# Mutations in a nanobody against human protocadherin alpha-7

A phenylalanine on a loop, followed by two prolines, marks this site on a cadherin domain of human protocadherin alpha-7. The site also spans several strands and a helical lysine.

Target sequence: DRTLYTVKLPENVSIGTLVIHPNASDLDEGLNGDIIYSFSSDVSPDIKSKFHMDPLSGAITVIGHMDFEESRAHKIPVEAVDKGFPPLAGHCTVLVEVVDVNDNAPQL

Starting nanobody sequence: QVQLVESGGGLVQAGGTLKLSCAASGSISSMLLMAWYRQAPGKQRELVASIWIDGKTGYADSVKGRFTISKDNAENTLYLRMNSLKPEDTAVYYCKADEIYDQTLYKYWGQGTQVTVSS

Folding the sequences together gives this model.
Amino acid sequence: DRTLYTVKLPENVSIGTLVIHPNASDLDEGLNGDIIYSFSSDVSPDIKSKFHMDPLSGAITVIGHMDFEESRAHKIPVEAVDKGFPPLAGHCTVLVEVVDVNDNAPQL
Amino acid sequence: QVQLVESGGGLVQAGGTLKLSCAASGSISSMLLMAWYRQAPGKQRELVASIWIDGKTGYADSVKGRFTISKDNAENTLYLRMNSLKPEDTAVYYCKADEIYDQTLYKYWGQGTQVTVSS
């Protein structure tokens, strides 16, 4: 089943910030603890330049700068594979909405 | 991009043995999963046997004890030894490999090799 997660990040988010930690039960009902996470093959290079996904935990973190003017949303297609027989696969999409950051402090 | 080419198919009498090969154009040592599938006329493609990067294997009930999956990382080749063949094993056999490269899952398929088991 395709699951959609939505996360809002300010455009000034720090490198290394956790975006989301997918819940394995939402992706694959037959889990035995041996899940491998990856981007789906239709992932764009832009996504890979801005986000990292840990293959064992599924944690997605920021590795590139967000720019509200460049793109207001990023779609991250995720695939998880259970190491069983037959292998079971789950899919989800993480939608990252970039929020414009207003500087209310007139410090120069 | 990895290309997979199957060979070793052919016509064999029931009870016979065949060994299928799947030659990869690149290294298979990093493949997360490699597998053999088969598709008989009028049927859906079905998983026959699988081998994971750590060597764990699995088999469909219909082939357990008769088929053996193996791989040779030095030769970049996946094998399927098929013993005690039955007419029901007649199908096109396909090699599949799953690879995680640059955090992305890629799936590769071969063109298939025909196995025909006569009664």

All structures and binding effects here are computed estimates that only experiments could confirm. Numbering is sequential along each chain and follows no antibody scheme.

Initially, the nanobody's CDR2 and framework Leu47 meet the target loop from Lys83 to Pro87, which includes that phenylalanine, Phe85. CDR3 lies along the target strand containing Phe39. Each design is made from the running best and compared with it.

## Gly58Arg and Gln103Met

Binder Gly58 in CDR2 only grazes target Phe85. Binder Gln103 in CDR3 packs against target Phe39 and His52, pairs backbones with Phe39 and hydrogen-bonds to the Met53 backbone. With both mutated, the design ranks higher and becomes the running best.

Arg58 rests on target Phe85 and hydrogen-bonds to the Lys83 backbone. Met103 gives up the Met53 bond, keeps the other contacts and adds target Lys48. The new packing may outweigh contacts lost elsewhere, though neither mutation can be credited alone.

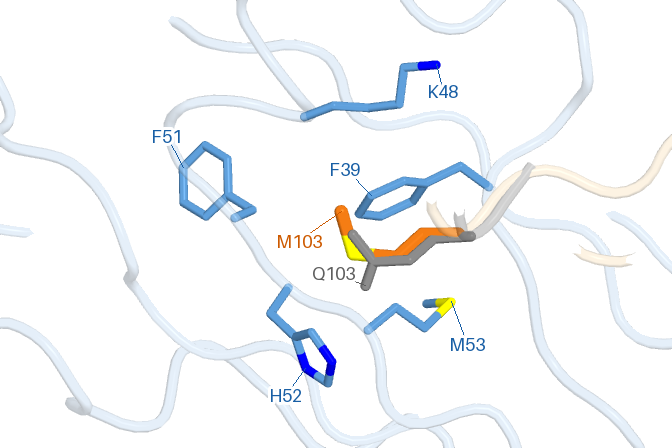
Gln103Met near target Phe39, Lys48, His52 and Met53, with the old side chain gray, the new one orange and target residues blue. Only one of the repeated predictions is pictured each time, with dashes for its possible hydrogen bonds; the discussion ignores those that don't recur across predictions.

## Leu105Glu

Binder Leu105 shares a backbone hydrogen bond with target Phe39. The predicted effect of glutamate is negative. Glu105 makes no lasting contact, and the nanobody shifts, losing Met103's backbone pairing and Asp102's salt bridge to target Lys48. Repulsion from nearby target Glu79 is a plausible cause.

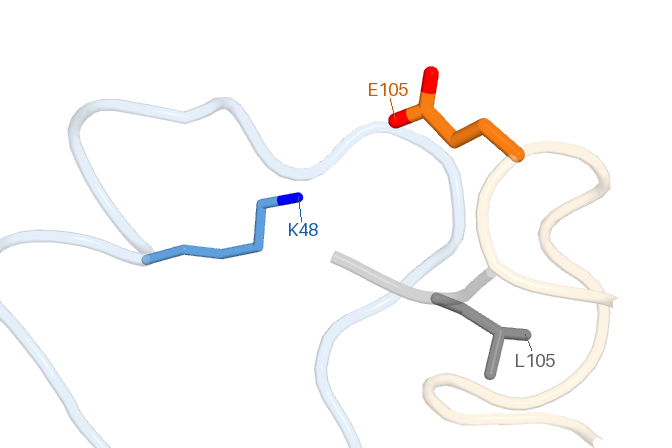
Leu105Glu with target Lys48, the old binder overlaid on the new pose.

## Arg58Thr

Binder Arg58 engages target Phe85 and the Lys83 backbone. With threonine, the design ranks far lower. The nanobody cannot be placed reliably, so any explanation is tentative: a short, beta-branched side chain may both lack arginine's reach and fit poorly beside the loop.

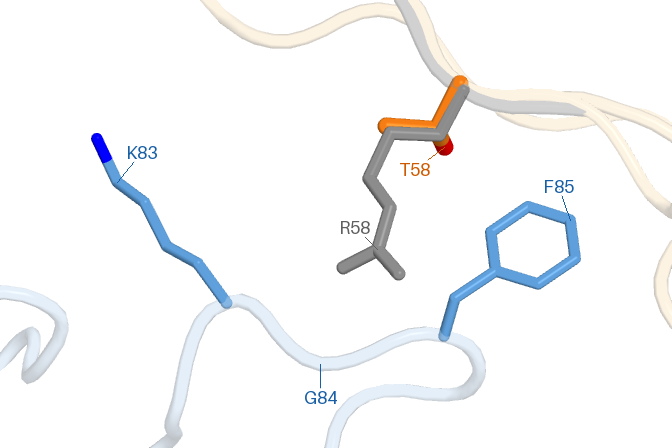
Arg58Thr overlaid on the earlier pose, beside target Lys83, Gly84 and Phe85.

## Thr104Val and Lys107Asn

Binder Thr104 touches target Ser41, while binder Lys107 forms a salt bridge with target Glu79. The double mutant ranks about the same and is not kept. Val104 still touches Ser41, but Asn107 has no stable partner and the pose moves. The two effects could be small or could cancel.

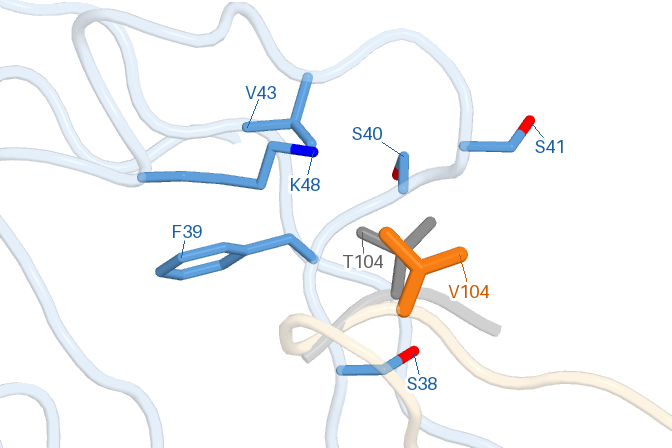
Thr104Val among target Phe39, Ser41, Val43 and Lys48.

## Tyr59Leu

Binder Tyr59 makes only glancing contact with target Phe85. Leucine leaves the ranking essentially unchanged, and tyrosine stays. Leu59 is just as peripheral, which suggests that the aromatic ring contributes little to the interface.

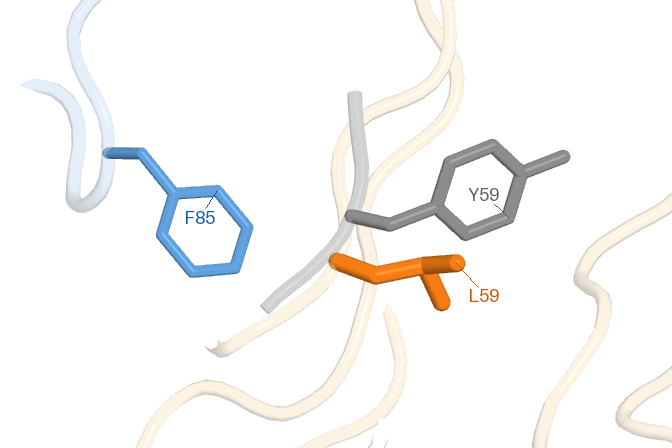
Tyr59Leu beside target Phe85.

## Tyr59Pro

The same binder tyrosine, at the fringe of target Phe85, now becomes proline. This design ranks lower. Pro59 remains marginal, but neighbouring Arg58 loses its bond to the target Lys83 backbone, even as some packing appears elsewhere. Since leucine is tolerated, proline probably distorts the CDR2 backbone.

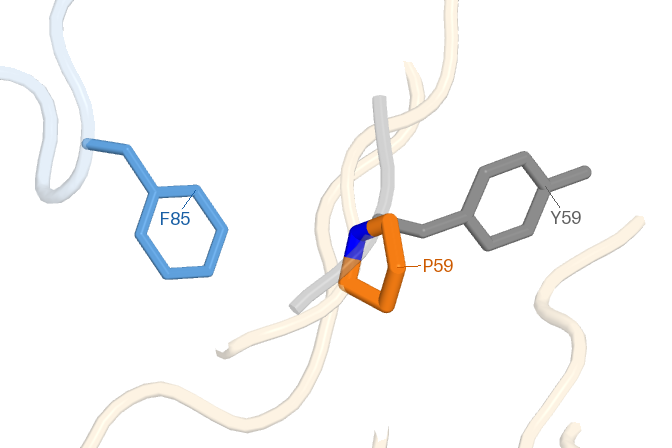
Tyr59Pro beside target Phe85.

## Thr104Val

Binder Thr104, which lies against target Ser41, is mutated alone. The predicted effect is positive, and Val104 joins the running best.

Valine keeps the Ser41 contact, while binder Leu105 loses its backbone bond to target Phe39, so the contacts do not explain the gain. A methyl may be easier to bury here than a hydroxyl. The result also implies that Lys107Asn offsets this benefit in the earlier pair.

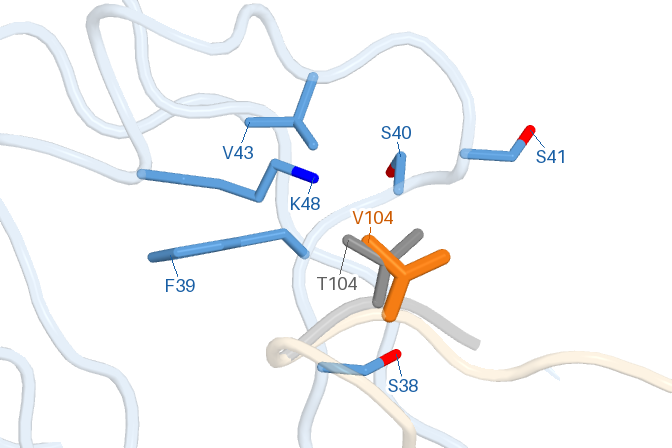
Thr104Val with target Ser38 through Ser41, Val43 and Lys48.

## Ser50Gly

Binder Ser50 in CDR2 sits against target Phe85. Removing its side chain lowers the ranking. Gly50 scarcely reaches the ring, and binder Ala60 and Leu32 lose their respective contacts with target Phe85 and Ile36. Even a small side chain seems to help seat the phenylalanine.

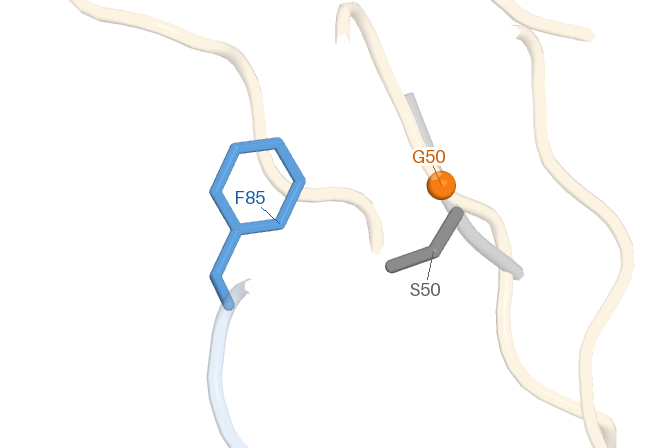
Ser50Gly next to target Phe85.

## Ser50Val and Leu105Met

Binder Ser50 contacts target Phe85, whereas binder Leu105 now only brushes target Ser38, Phe39, Glu79 and Val81. Together, the mutations have a negative predicted effect. Val50 retains Phe85 and Met105 packs against Val81, so the contacts reveal neither the cause nor the mutation responsible.

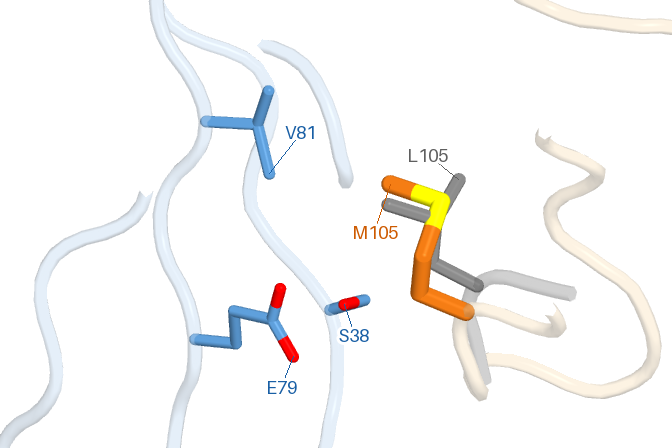
Leu105Met near target Ser38, Glu79 and Val81.

## Ser50Val

Here valine replaces binder Ser50 beside target Phe85 with no other change. The design ranks lower, so this mutation could account for the preceding result. Val50 still meets the ring, but its branched shape may fit less well, or the serine hydroxyl may be missed.

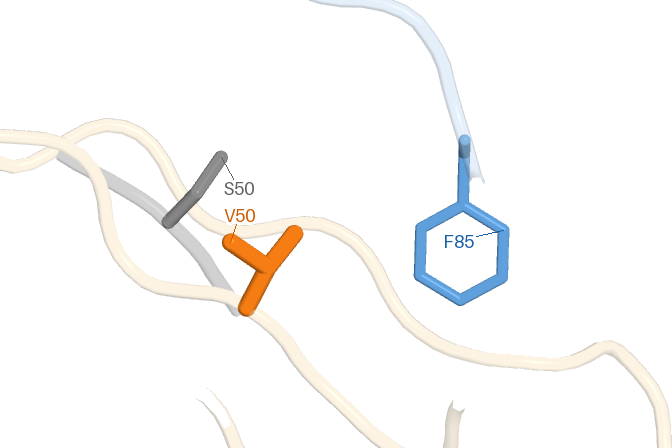
Ser50Val next to target Phe85.

## Asp102Trp

Binder Asp102 packs against target Lys48 and forms a salt bridge with it. Tryptophan has a negative predicted effect. Its large ring hardly touches the lysine, and the penalty could reflect either the lost pairing or hydrophobic bulk left without a partner.

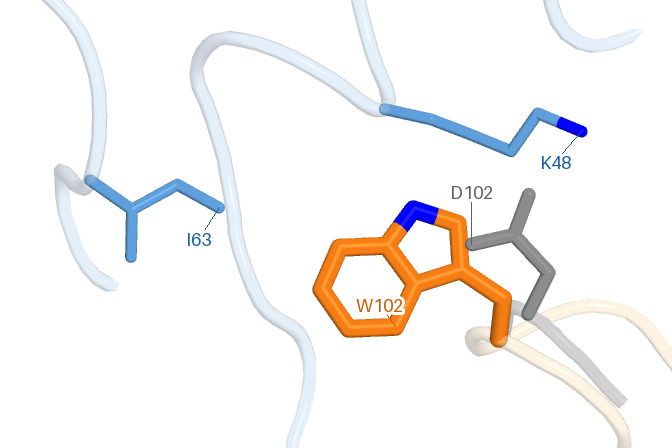
Asp102Trp with target Lys48 and Ile63.

## Arg58Ser

Serine replaces binder Arg58, which spans target Phe85 and the Lys83 backbone. The result ranks lower. Ser58 keeps the ring contact but loses the hydrogen bond, and a salt bridge gained between binder Asp54 and target Lys83 does not compensate. A long side chain appears useful here.

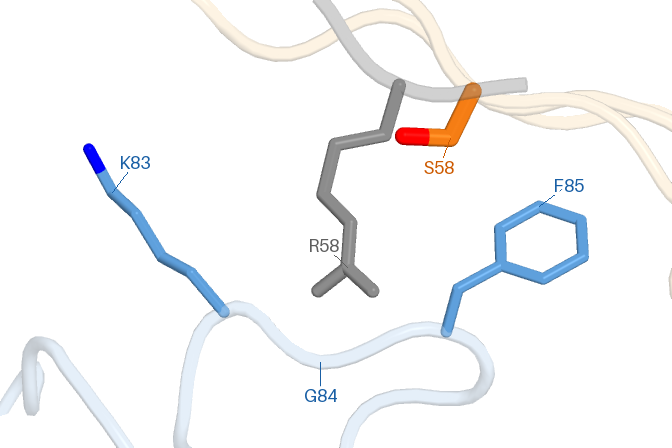
Arg58Ser beside target Lys83, Gly84 and Phe85.

## Trp52Phe and Met103Tyr

Binder Trp52 covers target Lys83 and Pro87. Binder Met103 lies among target Phe39, Lys48 and His52, pairing backbones with Phe39. The predicted effect is strongly negative, and no trustworthy pose emerges. A smaller ring at 52 might leave a gap, or a rigid one at 103 might crowd its neighbours; the two cannot be separated.

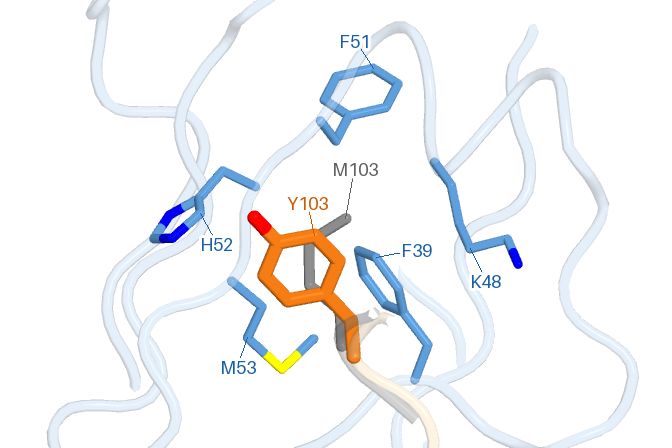
Met103Tyr among target Phe39, Lys48, Phe51, His52 and Met53.

## Ile100Tyr

Binder Ile100 in CDR3 only skims target Ile36, Tyr37 and Pro55. The tyrosine design ranks higher and is carried forward.

Tyr100 packs against target Ile36, Ser38 and Pro55, although binder Trp52 loses target Pro87. The longer, flat side chain probably spans a surface between strand and loop that isoleucine cannot cover.

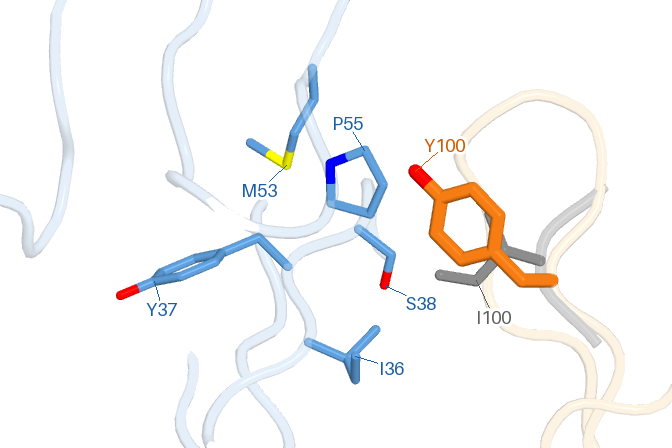
Ile100Tyr near target Ile36, Tyr37, Ser38 and Pro55.

## Arg58Lys and Tyr100Arg

In the running best, binder Arg58 rests on target Phe85, and binder Tyr100 on target Ile36, Ser38 and Pro55. Changing both gives a lower ranking.

Lys58 keeps Phe85 and bonds to the target Lys83 backbone. Arg100 keeps Pro55 and hydrogen-bonds to target Ser38 and the Tyr37 and Met53 backbones, but leaves Ile36. These bonds may not repay the lost packing and the cost of stripping water from a charge, though either mutation could be responsible.

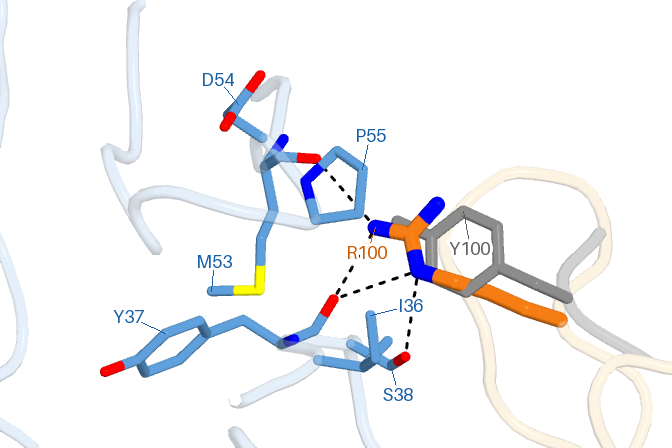
Tyr100Arg near target Ile36, Tyr37, Ser38, Met53 and Pro55.

## Leu33Ala and Tyr100Val

Binder Leu33 in CDR1 lightly touches target Pro87, while binder Tyr100 covers target Ile36, Ser38 and Pro55. Shortening both has a large negative predicted effect.

Ala33 merely grazes target Lys83, and Val100 retains only Pro55. The pose shifts, with binder Ser50 and Arg58 leaving target Phe85 and binder Leu47 leaving target Pro86. The missing bulk at one or both positions may help orient the nanobody.

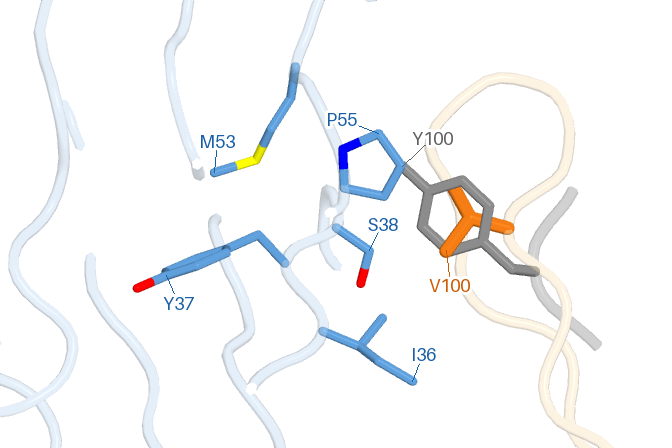
Tyr100Val near target Ile36, Ser38 and Pro55.

## Ser50Tyr and Leu105Met

Binder Ser50 meets target Phe85, and binder Leu105 now rests on target Val81. This pair of mutations ranks lower. Tyr50 contacts target Phe85 and Pro87 and bonds to the Lys83 and Gly84 backbones, while Met105 moves to target Ile36. The added contacts do not explain the decline, which is consistent with a preference for serine at 50 but may also involve Met105.

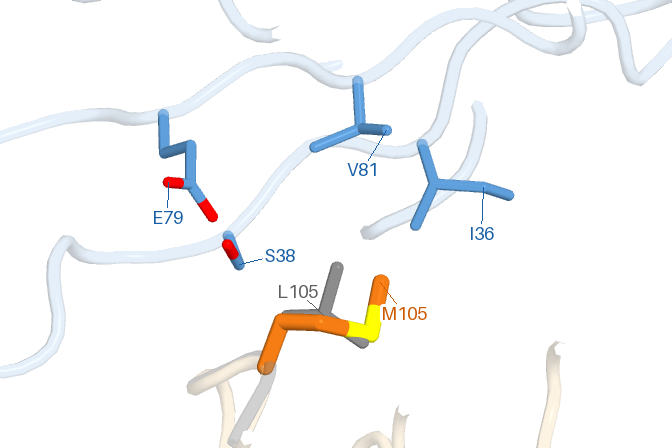
Leu105Met with target Ile36, Ser38, Glu79 and Val81.

## Met103Phe and Leu105Phe

Binder Met103 contacts target Phe39, Lys48 and His52, and binder Leu105 contacts target Val81. With two phenylalanines, the design ranks far lower and has no dependable pose. Both designs with a ring at 103 behave this way, suggesting a need for flexibility, although each carries a second mutation.

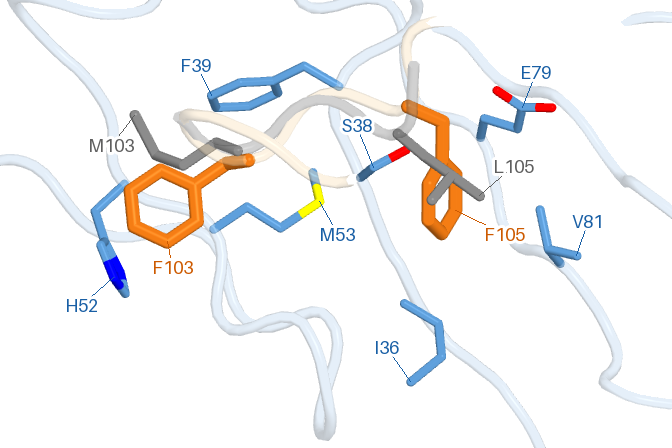
Met103Phe and Leu105Phe with target Ile36, Phe39, His52, Glu79 and Val81.

## Asp102Arg

Arginine reverses the charge of binder Asp102, the salt-bridge partner of target Lys48. The predicted effect is roughly neutral, and aspartate stays. Arg102 has little contact with the lysine, while binder Trp52 regains target Pro87. The salt bridge thus seems dispensable, and tryptophan's earlier penalty more likely arises from its bulky ring.

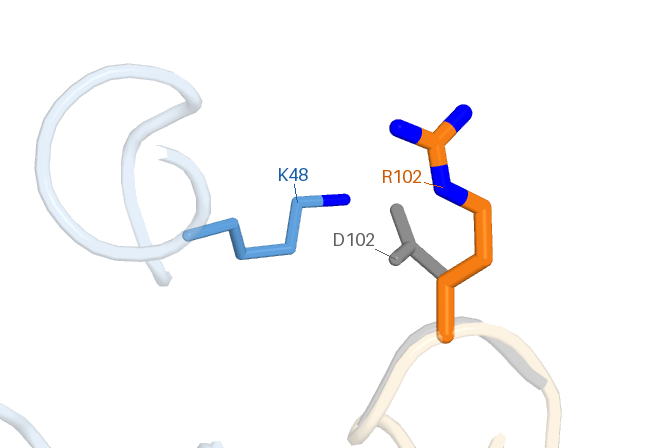
Asp102Arg beside target Lys48.

## The final design

The overall best design combines Gly58Arg, Ile100Tyr, Gln103Met and Thr104Val. It ranks far higher than the start, with a confidently predicted interface.

Final sequence: QVQLVESGGGLVQAGGTLKLSCAASGSISSMLLMAWYRQAPGKQRELVASIWIDGKTRYADSVKGRFTISKDNAENTLYLRMNSLKPEDTAVYYCKADEYYDMVLYKYWGQGTQVTVSS

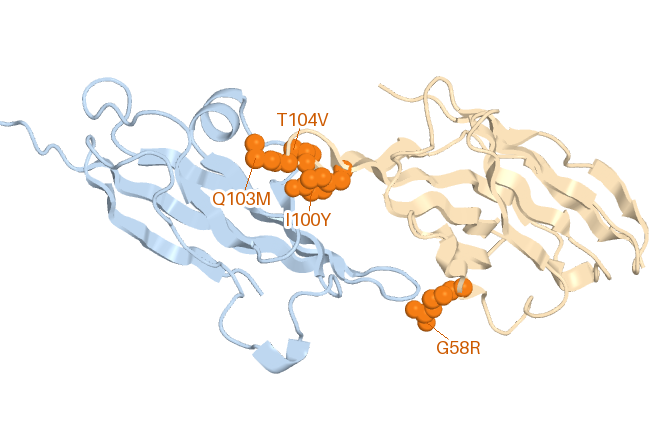
The whole final complex, with the target pale blue, the binder pale orange and side chains that differ from the start as orange spheres.

## What the predictions favor

Around target Phe85, the predictions favor a cradle of binder Leu47, Ser50, Arg58 and Ala60, with binder Trp52 against target Lys83. Serine suits position 50 better than glycine or valine, and long arginine suits 58 better than serine or threonine.

In CDR3, they favor an aromatic residue at 100 across target Ile36, Ser38 and Pro55, and small, nonpolar valine at 104 against target Phe39 and Ser41. Flexible Met103 fits among target Phe39, Lys48 and His52 while pairing backbones with Phe39, though its contribution is never isolated. Binder Leu105 covers target Val81, and the salt bridge from binder Lys107 to target Glu79 appears more valuable than the one from binder Asp102.

The predictions disfavor proline at 59, tryptophan at 102, glutamate at 105 and, less certainly, rings at 103. Extra hydrogen bonds do not ensure a higher ranking on this surface, where the fit of each side chain seems to matter more.